Minibinder design against a CheY-like/XRE family regulator

Target sequence: MLSAAELVARIRVATGDTQEGLARRLGVSYPTINSWERGRSEPHQSRRRELAEFAASLGITEELKVLVIDDDPVTAELVRAAATDVDASVVVDSALDGWEGLIKCGSMHPQVIFLDVMMPGIDGLEVARRLPQVDGLGDVQIIFVTASQSLDVLARTAEAGNAVILKPLELDALATVMSRALRGEQVA

Starting binder sequence: QFEEAKELLERLLEKLEEKLPPEFREELDEIMEAADEADDDESLVEVFMAYFRFANNPRPESEDQ

The predicted pose of the binder on its target:
Amino acid sequence: MLSAAELVARIRVATGDTQEGLARRLGVSYPTINSWERGRSEPHQSRRRELAEFAASLGITEELKVLVIDDDPVTAELVRAAATDVDASVVVDSALDGWEGLIKCGSMHPQVIFLDVMMPGIDGLEVARRLPQVDGLGDVQIIFVTASQSLDVLARTAEAGNAVILKPLELDALATVMSRALRGEQVA
Amino acid sequence: QFEEAKELLERLLEKLEEKLPPEFREELDEIMEAADEADDDESLVEVFMAYFRFANNPRPESEDQ
């Protein structure tokens, strides 16, 4: 599910409120809103529910957005299949090259990206390097997908990503890694 | 570069050691021993691959081990 930080940020974009303005609207203190938005605390269950209900009234979706960037379309098919075991609210989109992938990051704002390393044109490591330049993307979780057994590739993906999955892909491993990434947890 | 990759892998294993409950120790210890013994690119690649598989889906020792 969306964190309080994500909900607050999206609400403020939708309403145009400052943190102080939103605090007044919700009947909480400014430090409380700041703490939630910075990820330093979570609201109590009743406040969490009120925040989510307010967000829903603004049309803020709680879809869990996953993007697959891989020139092999079978990867997206496997990720979609794994998503059925993770959460019904998971929405998977795909891109068949790194440039299309970067464009979709800018419009979709996924929480999780499955990113193939070896692609023609711009490769996955270069895509990952450019992701911080994408406005509104936030704390995206990058799961590299690779068939490569090159030491350089393995080391660079281990350093740059939140997880690395080796091909051939297995549905239970995909579901496990996807679920942990959607919750903001590093796999290792 | 072999040395830089080995240092990175050692850091990753130390972080994993701090996070994992004791029931995962046997497989983690085997990976850490293999990392210590790795002395060429091929052996280090095998350790990275074992690390990724373990990190993605840790299996506790309670299954016949």
């Amino acid at each position: 599910m969306l964190s309080a930080a994500e909900l607050v940020a999206r609400i403020r974009v939708a309403t145009g409120d400052t943190q102080e303005g939103l605090a007044r609207r919700l009947g909480v203190s400014y430090p409380t809103i700041n703490s939630w938005e910075r990820g330093r605390s979570e609201p109590h269950q009743s406040r969490r529910r009120e925040l989510a209900e307010f967000a829903a009234s603004l049309g803020i979706t709680e879809e869990l957005k996953v993007l697959v960037i891989d020139d092999d379309p079978v990867t997206a098919e496997l990720v979609r299949a794994a998503a059925t075991d993770v959460d019904a609210s998971v929405v998977v989109d795909s891109a068949l090259d790194g440039w299309e992938g970067l464009i979709k990051c800018g419009s979709m704002h996924p929480q999780v990206i499955f990113l193939d390393v070896m692609m023609p044109g711009i490769d996955g490591l270069e895509v990952a390097r450019r992701l911080p330049q994408v406005d509104g993307l936030g704390d995206v979780q990058i799961i590299f997908v690779t068939a490569s057994q090159s030491l350089d590739v393995l080391a660079r993906t281990a350093e740059a990503g939140n997880a690395v999955i080796l091909k051939p892909l297995e549905l239970d491993a995909l579901a496990t890694v996807m679920s942990r990434a959607l919750r903001g947890e590093q796999v290792a | 570069q072999f040395e830089e990759a080995k240092e990175l892998l050692e850091r990753l294993l130390e972080k994993l050691e701090e996070k994992l409950p004791p029931e995962f120790r046997e497989e983690l210890d085997e990976i850490m021993e293999a990392a210590d013994e790795a002395d060429d690119d091929e052996s280090l690649v095998e350790v990275f691959m074992a690390y990724f598989r373990f990190a993605n889906n840790p299996r506790p020792e309670s299954e016949d081990q």

The target, a CheY-like chemotaxis protein/DNA-binding XRE family transcriptional regulator, offered a largely nonpolar site: a helix bearing Leu151, Leu154, Ala155 and Ala158, a strand bearing Val164 and Leu166, and a later helix bearing Val177 and Arg180. The 65-residue binder began with its third helix across this surface and its first helix alongside, reaching the target's terminal Ala188.

All structures here were computed, so every effect on binding is a prediction and none a measurement. Each candidate carried one substitution in the template, the best design up to that point.

Candidate 1. Changing proline 58 to alanine tightened the binder's predicted hold on the target. In the loop after the third helix, Pro58 had only grazed target Arg180. Ala58 hydrogen-bonded to that arginine through its backbone, as binder Asn56 now did too. Removing the proline ring probably freed the backbone to turn toward Arg180. This became the template.

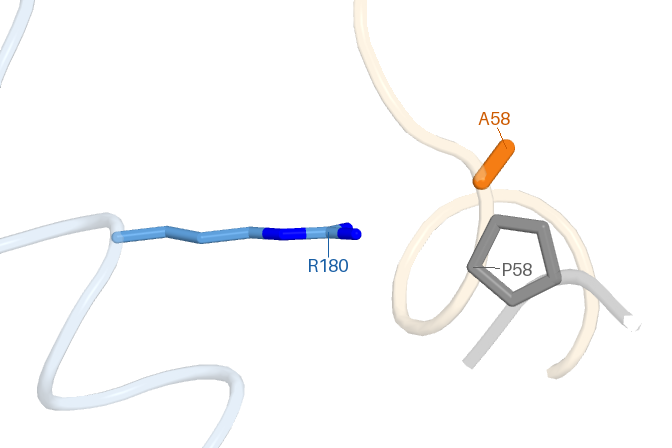
Proline 58 to alanine near target Arg180, with the old side chain gray, the new one orange and target residues blue. The close-ups each come from a single predicted structure, whose polar contacts are dashed; the discussion ignores those that don't recur across predictions.

Candidate 2. The valine 45 to aspartate variant lost a great deal of predicted affinity. Val45, in the third helix, had rested against target Gln149, Leu151 and Leu154. With aspartate, the binder could not be placed reliably, so its contacts were unknown. Burying a charge against two leucines was the likely cost. The template stayed.

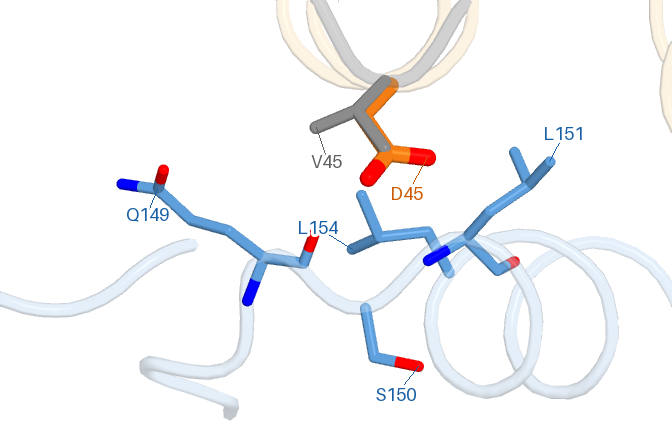
Valine 45 to aspartate, overlaid on the earlier pose, with target Gln149, Ser150, Leu151 and Leu154.

Candidate 3. For asparagine 57 to aspartate, modeled binding improved. At the end of the third helix, Asn57 had made a backbone hydrogen bond to target Arg180. Asp57 only brushed the arginine, and binder Ala58 lost its bond too, while binder Leu12 gained contact with target Ala158. A negative charge near Arg180 may have helped, but no salt bridge appeared and the contacts did not fully explain the gain. The substitution was carried forward.

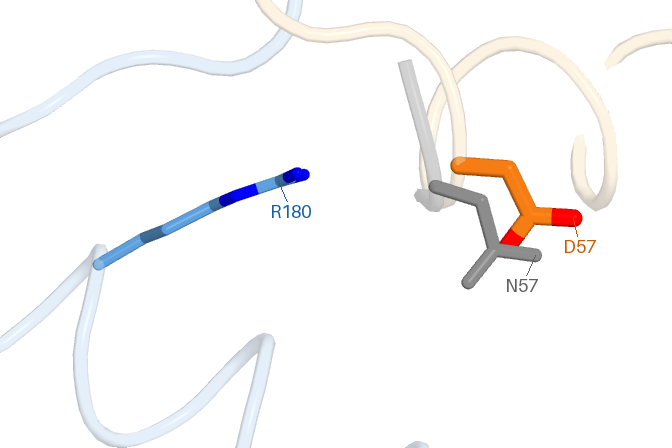
Asparagine 57 to aspartate beside target Arg180.

Candidate 4. The asparagine 56 to serine variant's affinity was estimated to be lower than the template's. From the third helix, Asn56 had hydrogen-bonded to the backbone of target Val164, touched Val177 and bonded to Arg180 through its own backbone. Ser56 kept only the Arg180 bond, probably being too short to reach the strand. Binder Met49 gained target Ser148 and Leu154, while binder Val45 lost Gln149. Asparagine was retained.

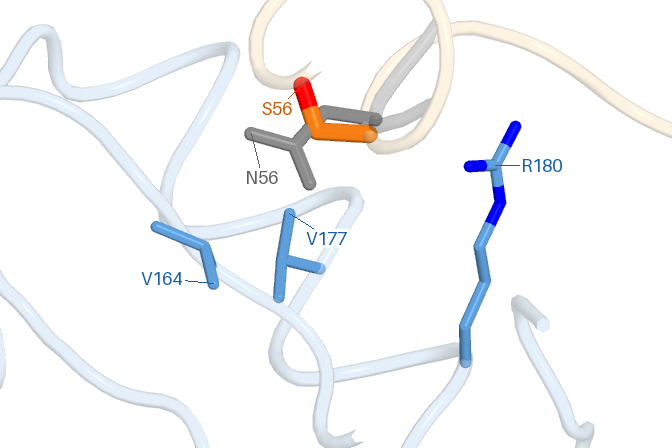
Asparagine 56 to serine, with the old binder overlaid on the new pose, near target Val164, Val177 and Arg180.

Candidate 5. With lysine 15 changed to arginine, the binder's predicted binding was on a par with the template's. Lys15, in the first helix, had no lasting contact with the target, and Arg15 merely skimmed target Ala188. Exchanging positive side chains at the rim apparently mattered little, and the template was unchanged.

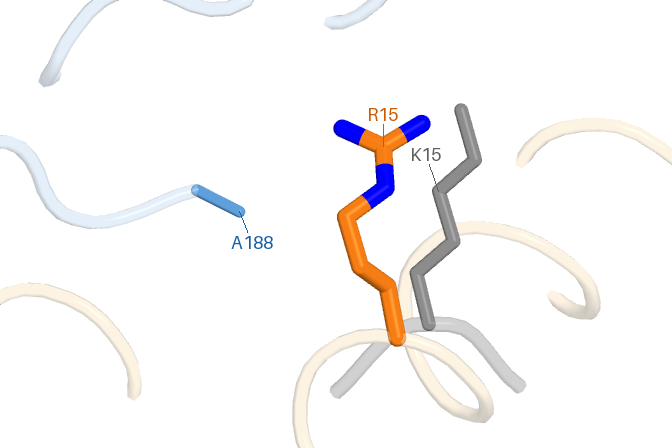
Lysine 15 to arginine near target Ala188.

Candidate 6. The valine 45 to alanine substitution boosted predicted affinity. Where valine had touched target Gln149, Leu151 and Leu154, alanine touched only Leu151, and binder Met49, a helical turn away, picked up the other two. A smaller side chain may have let the methionine settle in. Unlike aspartate, alanine also kept this spot nonpolar. This became the template.

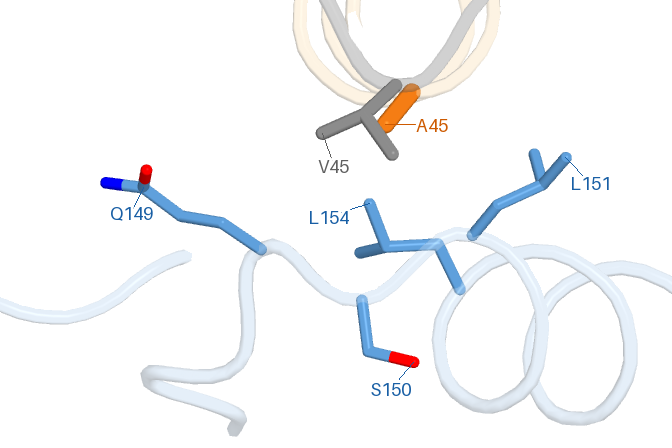
Valine 45 to alanine with target Gln149, Ser150, Leu151 and Leu154.

Candidate 7. Changing phenylalanine 54 to leucine left the modeled hold neither tighter nor looser. Although position 54 lay in the third helix, neither side chain engaged the target, which probably explained why one nonpolar residue served as well as the other. The change was not kept.

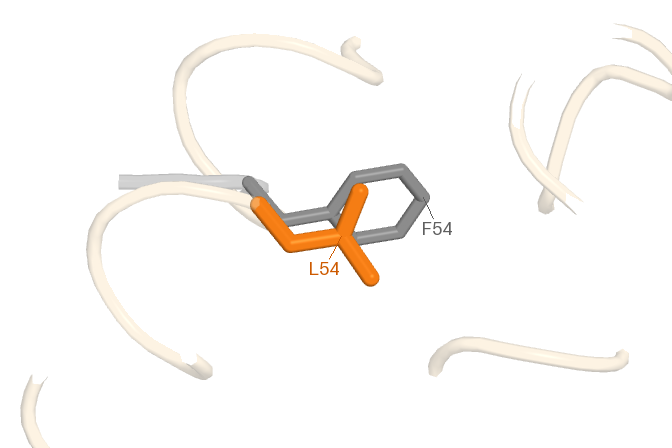
Phenylalanine 54 to leucine, with no target residue close enough to draw.

Candidate 8. The glutamine 1 to glycine variant kept about the same predicted affinity. Neither residue made a persistent target contact from the binder's amino terminus, so removing the side chain seemed to cost nothing. The template stayed.

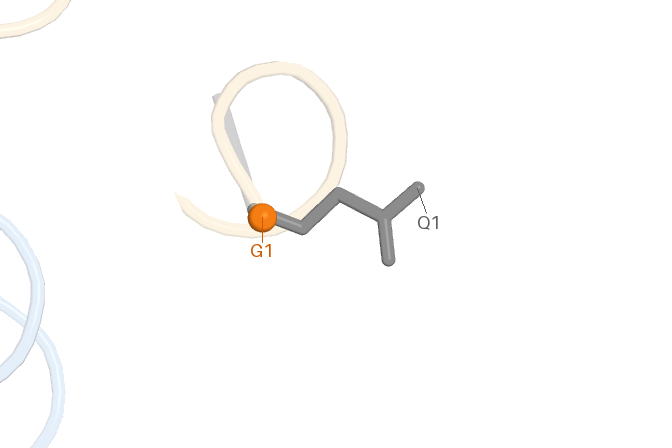
Glutamine 1 to glycine, with no target residue within drawing range.

Candidate 9. When lysine 15 to arginine was tried on the newer template, computed binding held. This time neither residue had a regular target contact, suggesting that the earlier touch on target Ala188 had been incidental. Lysine remained.

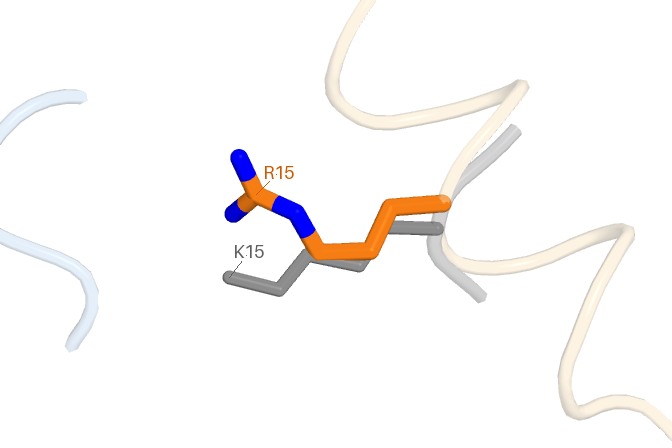
Lysine 15 to arginine, with no target residue near enough to show.

Candidate 10. The methionine 32 to leucine variant's estimated affinity was close to the template's. Position 32 sat in the second helix, and both of these similarly sized nonpolar residues stayed clear of the target. The substitution was set aside.

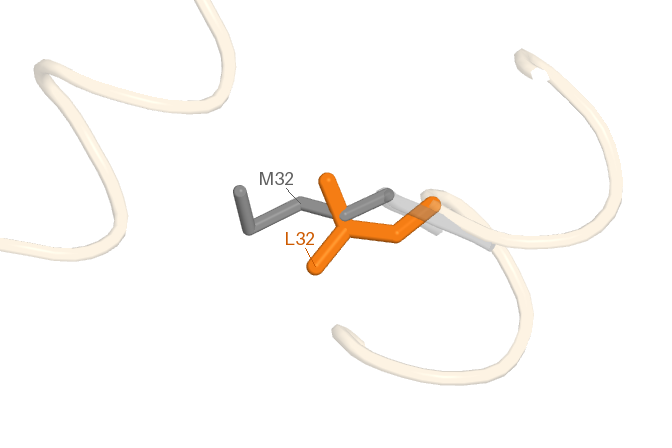
Methionine 32 to leucine, with no target residue close enough to draw.

Candidate 11. With phenylalanine 48 changed to valine, the binder was predicted to rank far below the template. From the middle of the third helix, Phe48 had covered target Leu151, Leu154, Ala155 and Ala158. The variant yielded no trustworthy bound arrangement. Small target alanines leave room for a broad ring, and valine probably could not fill that space. Phenylalanine stayed.

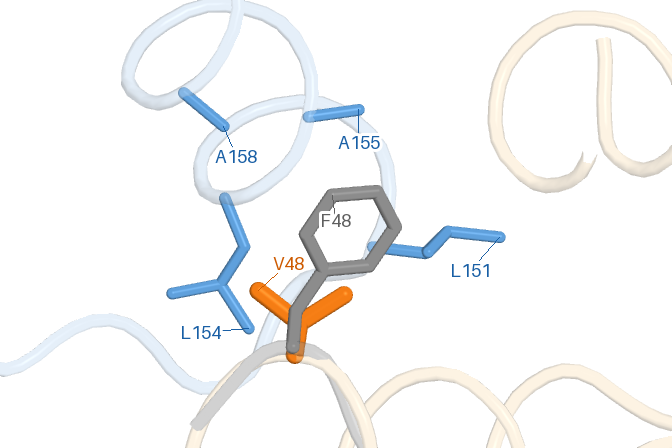
Phenylalanine 48 to valine, overlaid on the earlier pose, with target Leu151, Leu154, Ala155 and Ala158.

Candidate 12. The leucine 16 to tyrosine substitution left predicted affinity essentially intact. Leu16, in the first helix, had only a glancing contact with target Ala188, and the larger ring found no stable partner on the target. The template was unchanged.

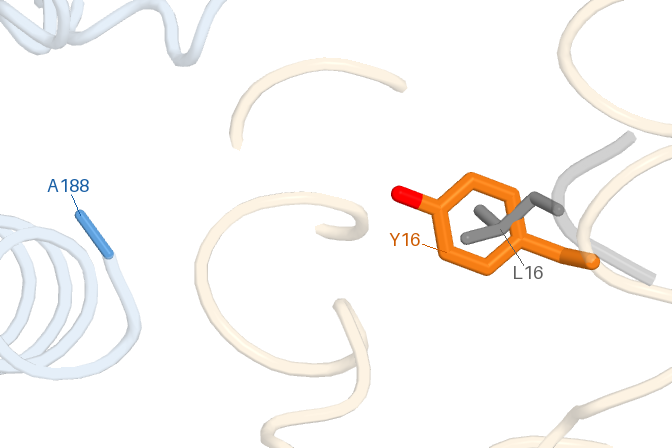
Leucine 16 to tyrosine near target Ala188.

Candidate 13. Changing phenylalanine 52 to tyrosine loosened the predicted hold. Phe52, in the third helix, had nestled among target Leu154, Ala158 and Val164. Tyr52 kept those contacts, added Leu166 and hydrogen-bonded to the backbone of Leu154 and Ala158. The new bonds may not have repaid the cost of stripping water from a hydroxyl and fitting it into a nonpolar pocket. Phenylalanine was retained.

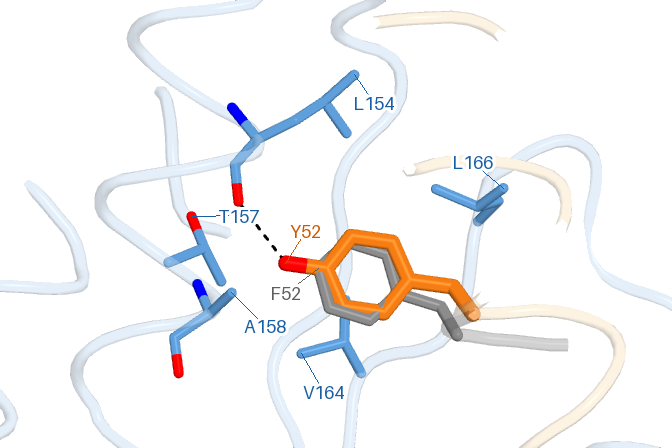
Phenylalanine 52 to tyrosine with target Leu154, Thr157, Ala158, Val164 and Leu166.

Candidate 14. The arginine 53 to lysine variant roughly maintained its computed affinity. Both residues leaned on target Leu166 from the third helix, presumably through the hydrocarbon stretch that the two side chains share. Arginine remained.

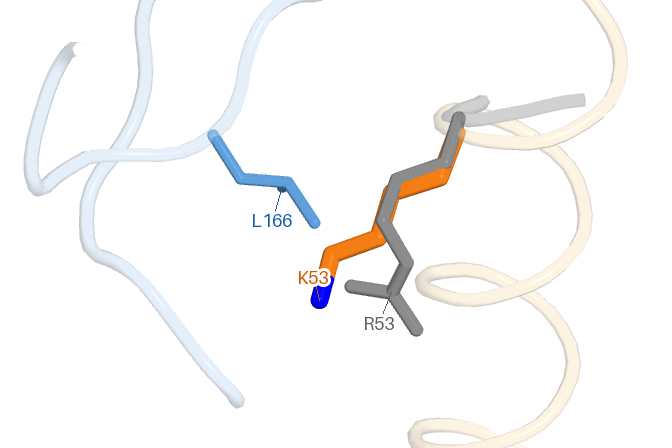
Arginine 53 to lysine against target Leu166.

Candidate 15. For leucine 16 to alanine, modeled binding held. The faint contact with target Ala188 disappeared. Since both a larger and a smaller residue were tolerated, this position appeared to contribute little to the interface. The template stayed.

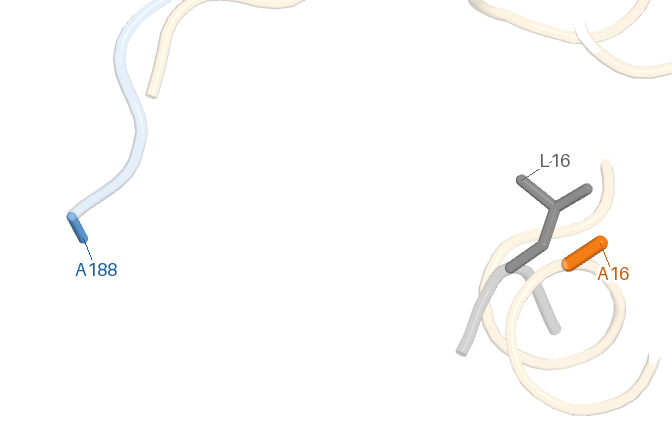
Leucine 16 to alanine near target Ala188.

Candidate 16. The lysine 19 to arginine variant's affinity was estimated to be near the template's. Both side chains just reached target Ala188 from the first helix, and binder Gln1 gained a contact with target Asp152. These contacts were probably too peripheral to matter, and the change was not adopted.

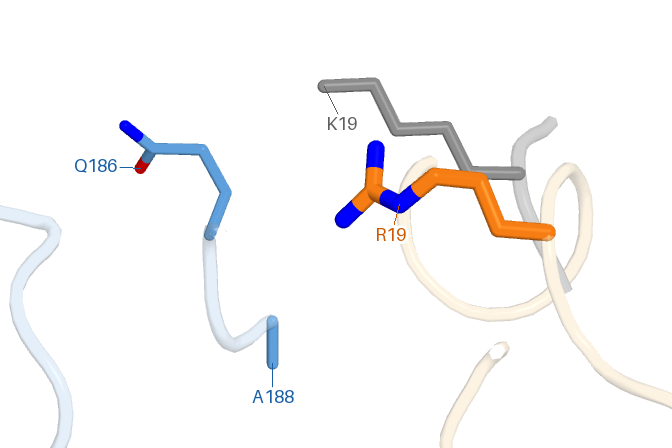
Lysine 19 to arginine near target Gln186 and Ala188.

Candidate 17. With methionine 49 changed to valine, predicted binding fell below the template's. Met49, in the third helix, had spanned target Gln149, Leu154 and Leu166. Val49 lost Leu154, probably because its short, branched side chain lacked the reach. A new hydrogen bond from binder Lys19 to the backbone of target Gln186 did not compensate. Methionine stayed.

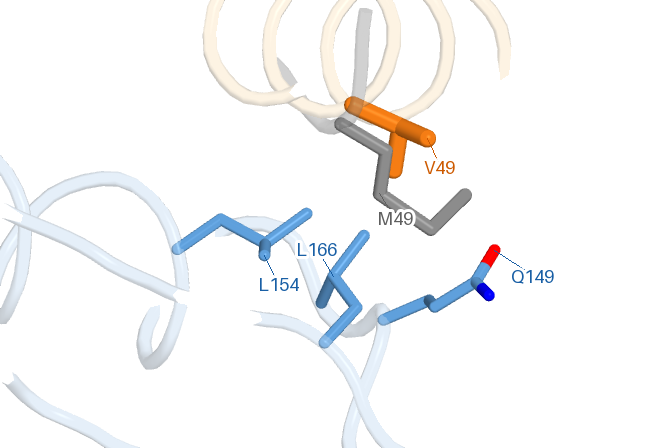
Methionine 49 to valine with target Gln149, Leu154 and Leu166.

The best design was candidate 6, which combined proline 58 to alanine, asparagine 57 to aspartate and valine 45 to alanine. It was predicted to bind far better than the starting binder, with a confidently modeled interface.

Final binder sequence: QFEEAKELLERLLEKLEEKLPPEFREELDEIMEAADEADDDESLAEVFMAYFRFANDARPESEDQ

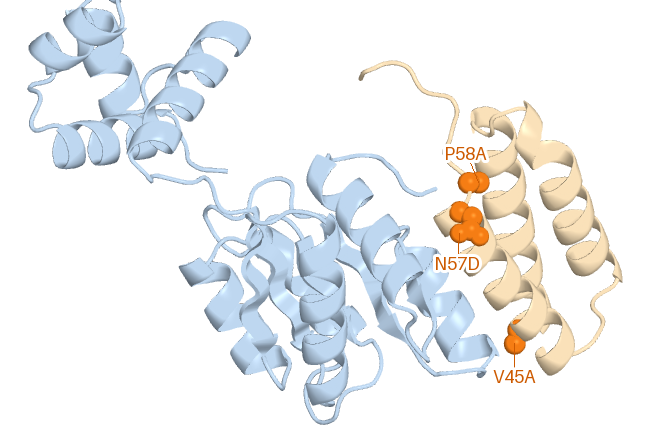
The final complex, with the target pale blue, the binder pale orange and side chains that differ from the start as orange spheres.

Overall, the predictions favored a nonpolar third helix fitted closely to the target. Its core was a large ring at binder position 48, phenylalanine at 52 and a long, flexible methionine at 49, which together covered target Leu151 through Ala158 and reached Val164 and Leu166. Position 45 did best small and nonpolar, joining binder Ala5, Asp41 and Leu44 around target Leu151, while binder Leu8 and Leu12 flanked the same target helix. At the polar end, the models preferred asparagine at 56 to bond with the backbone of target Val164, and aspartate at 57 and alanine at 58 near target Arg180. Binder Arg59 also lay against Arg180, a pairing of like charges that went untested. Position 53 accepted either long basic residue, and the substitutions tried at 1, 15, 16, 19, 32 and 54 made little difference. The predictions argued against a negative charge at 45, an added hydroxyl at 52 and shorter side chains at 48, 49 or 56.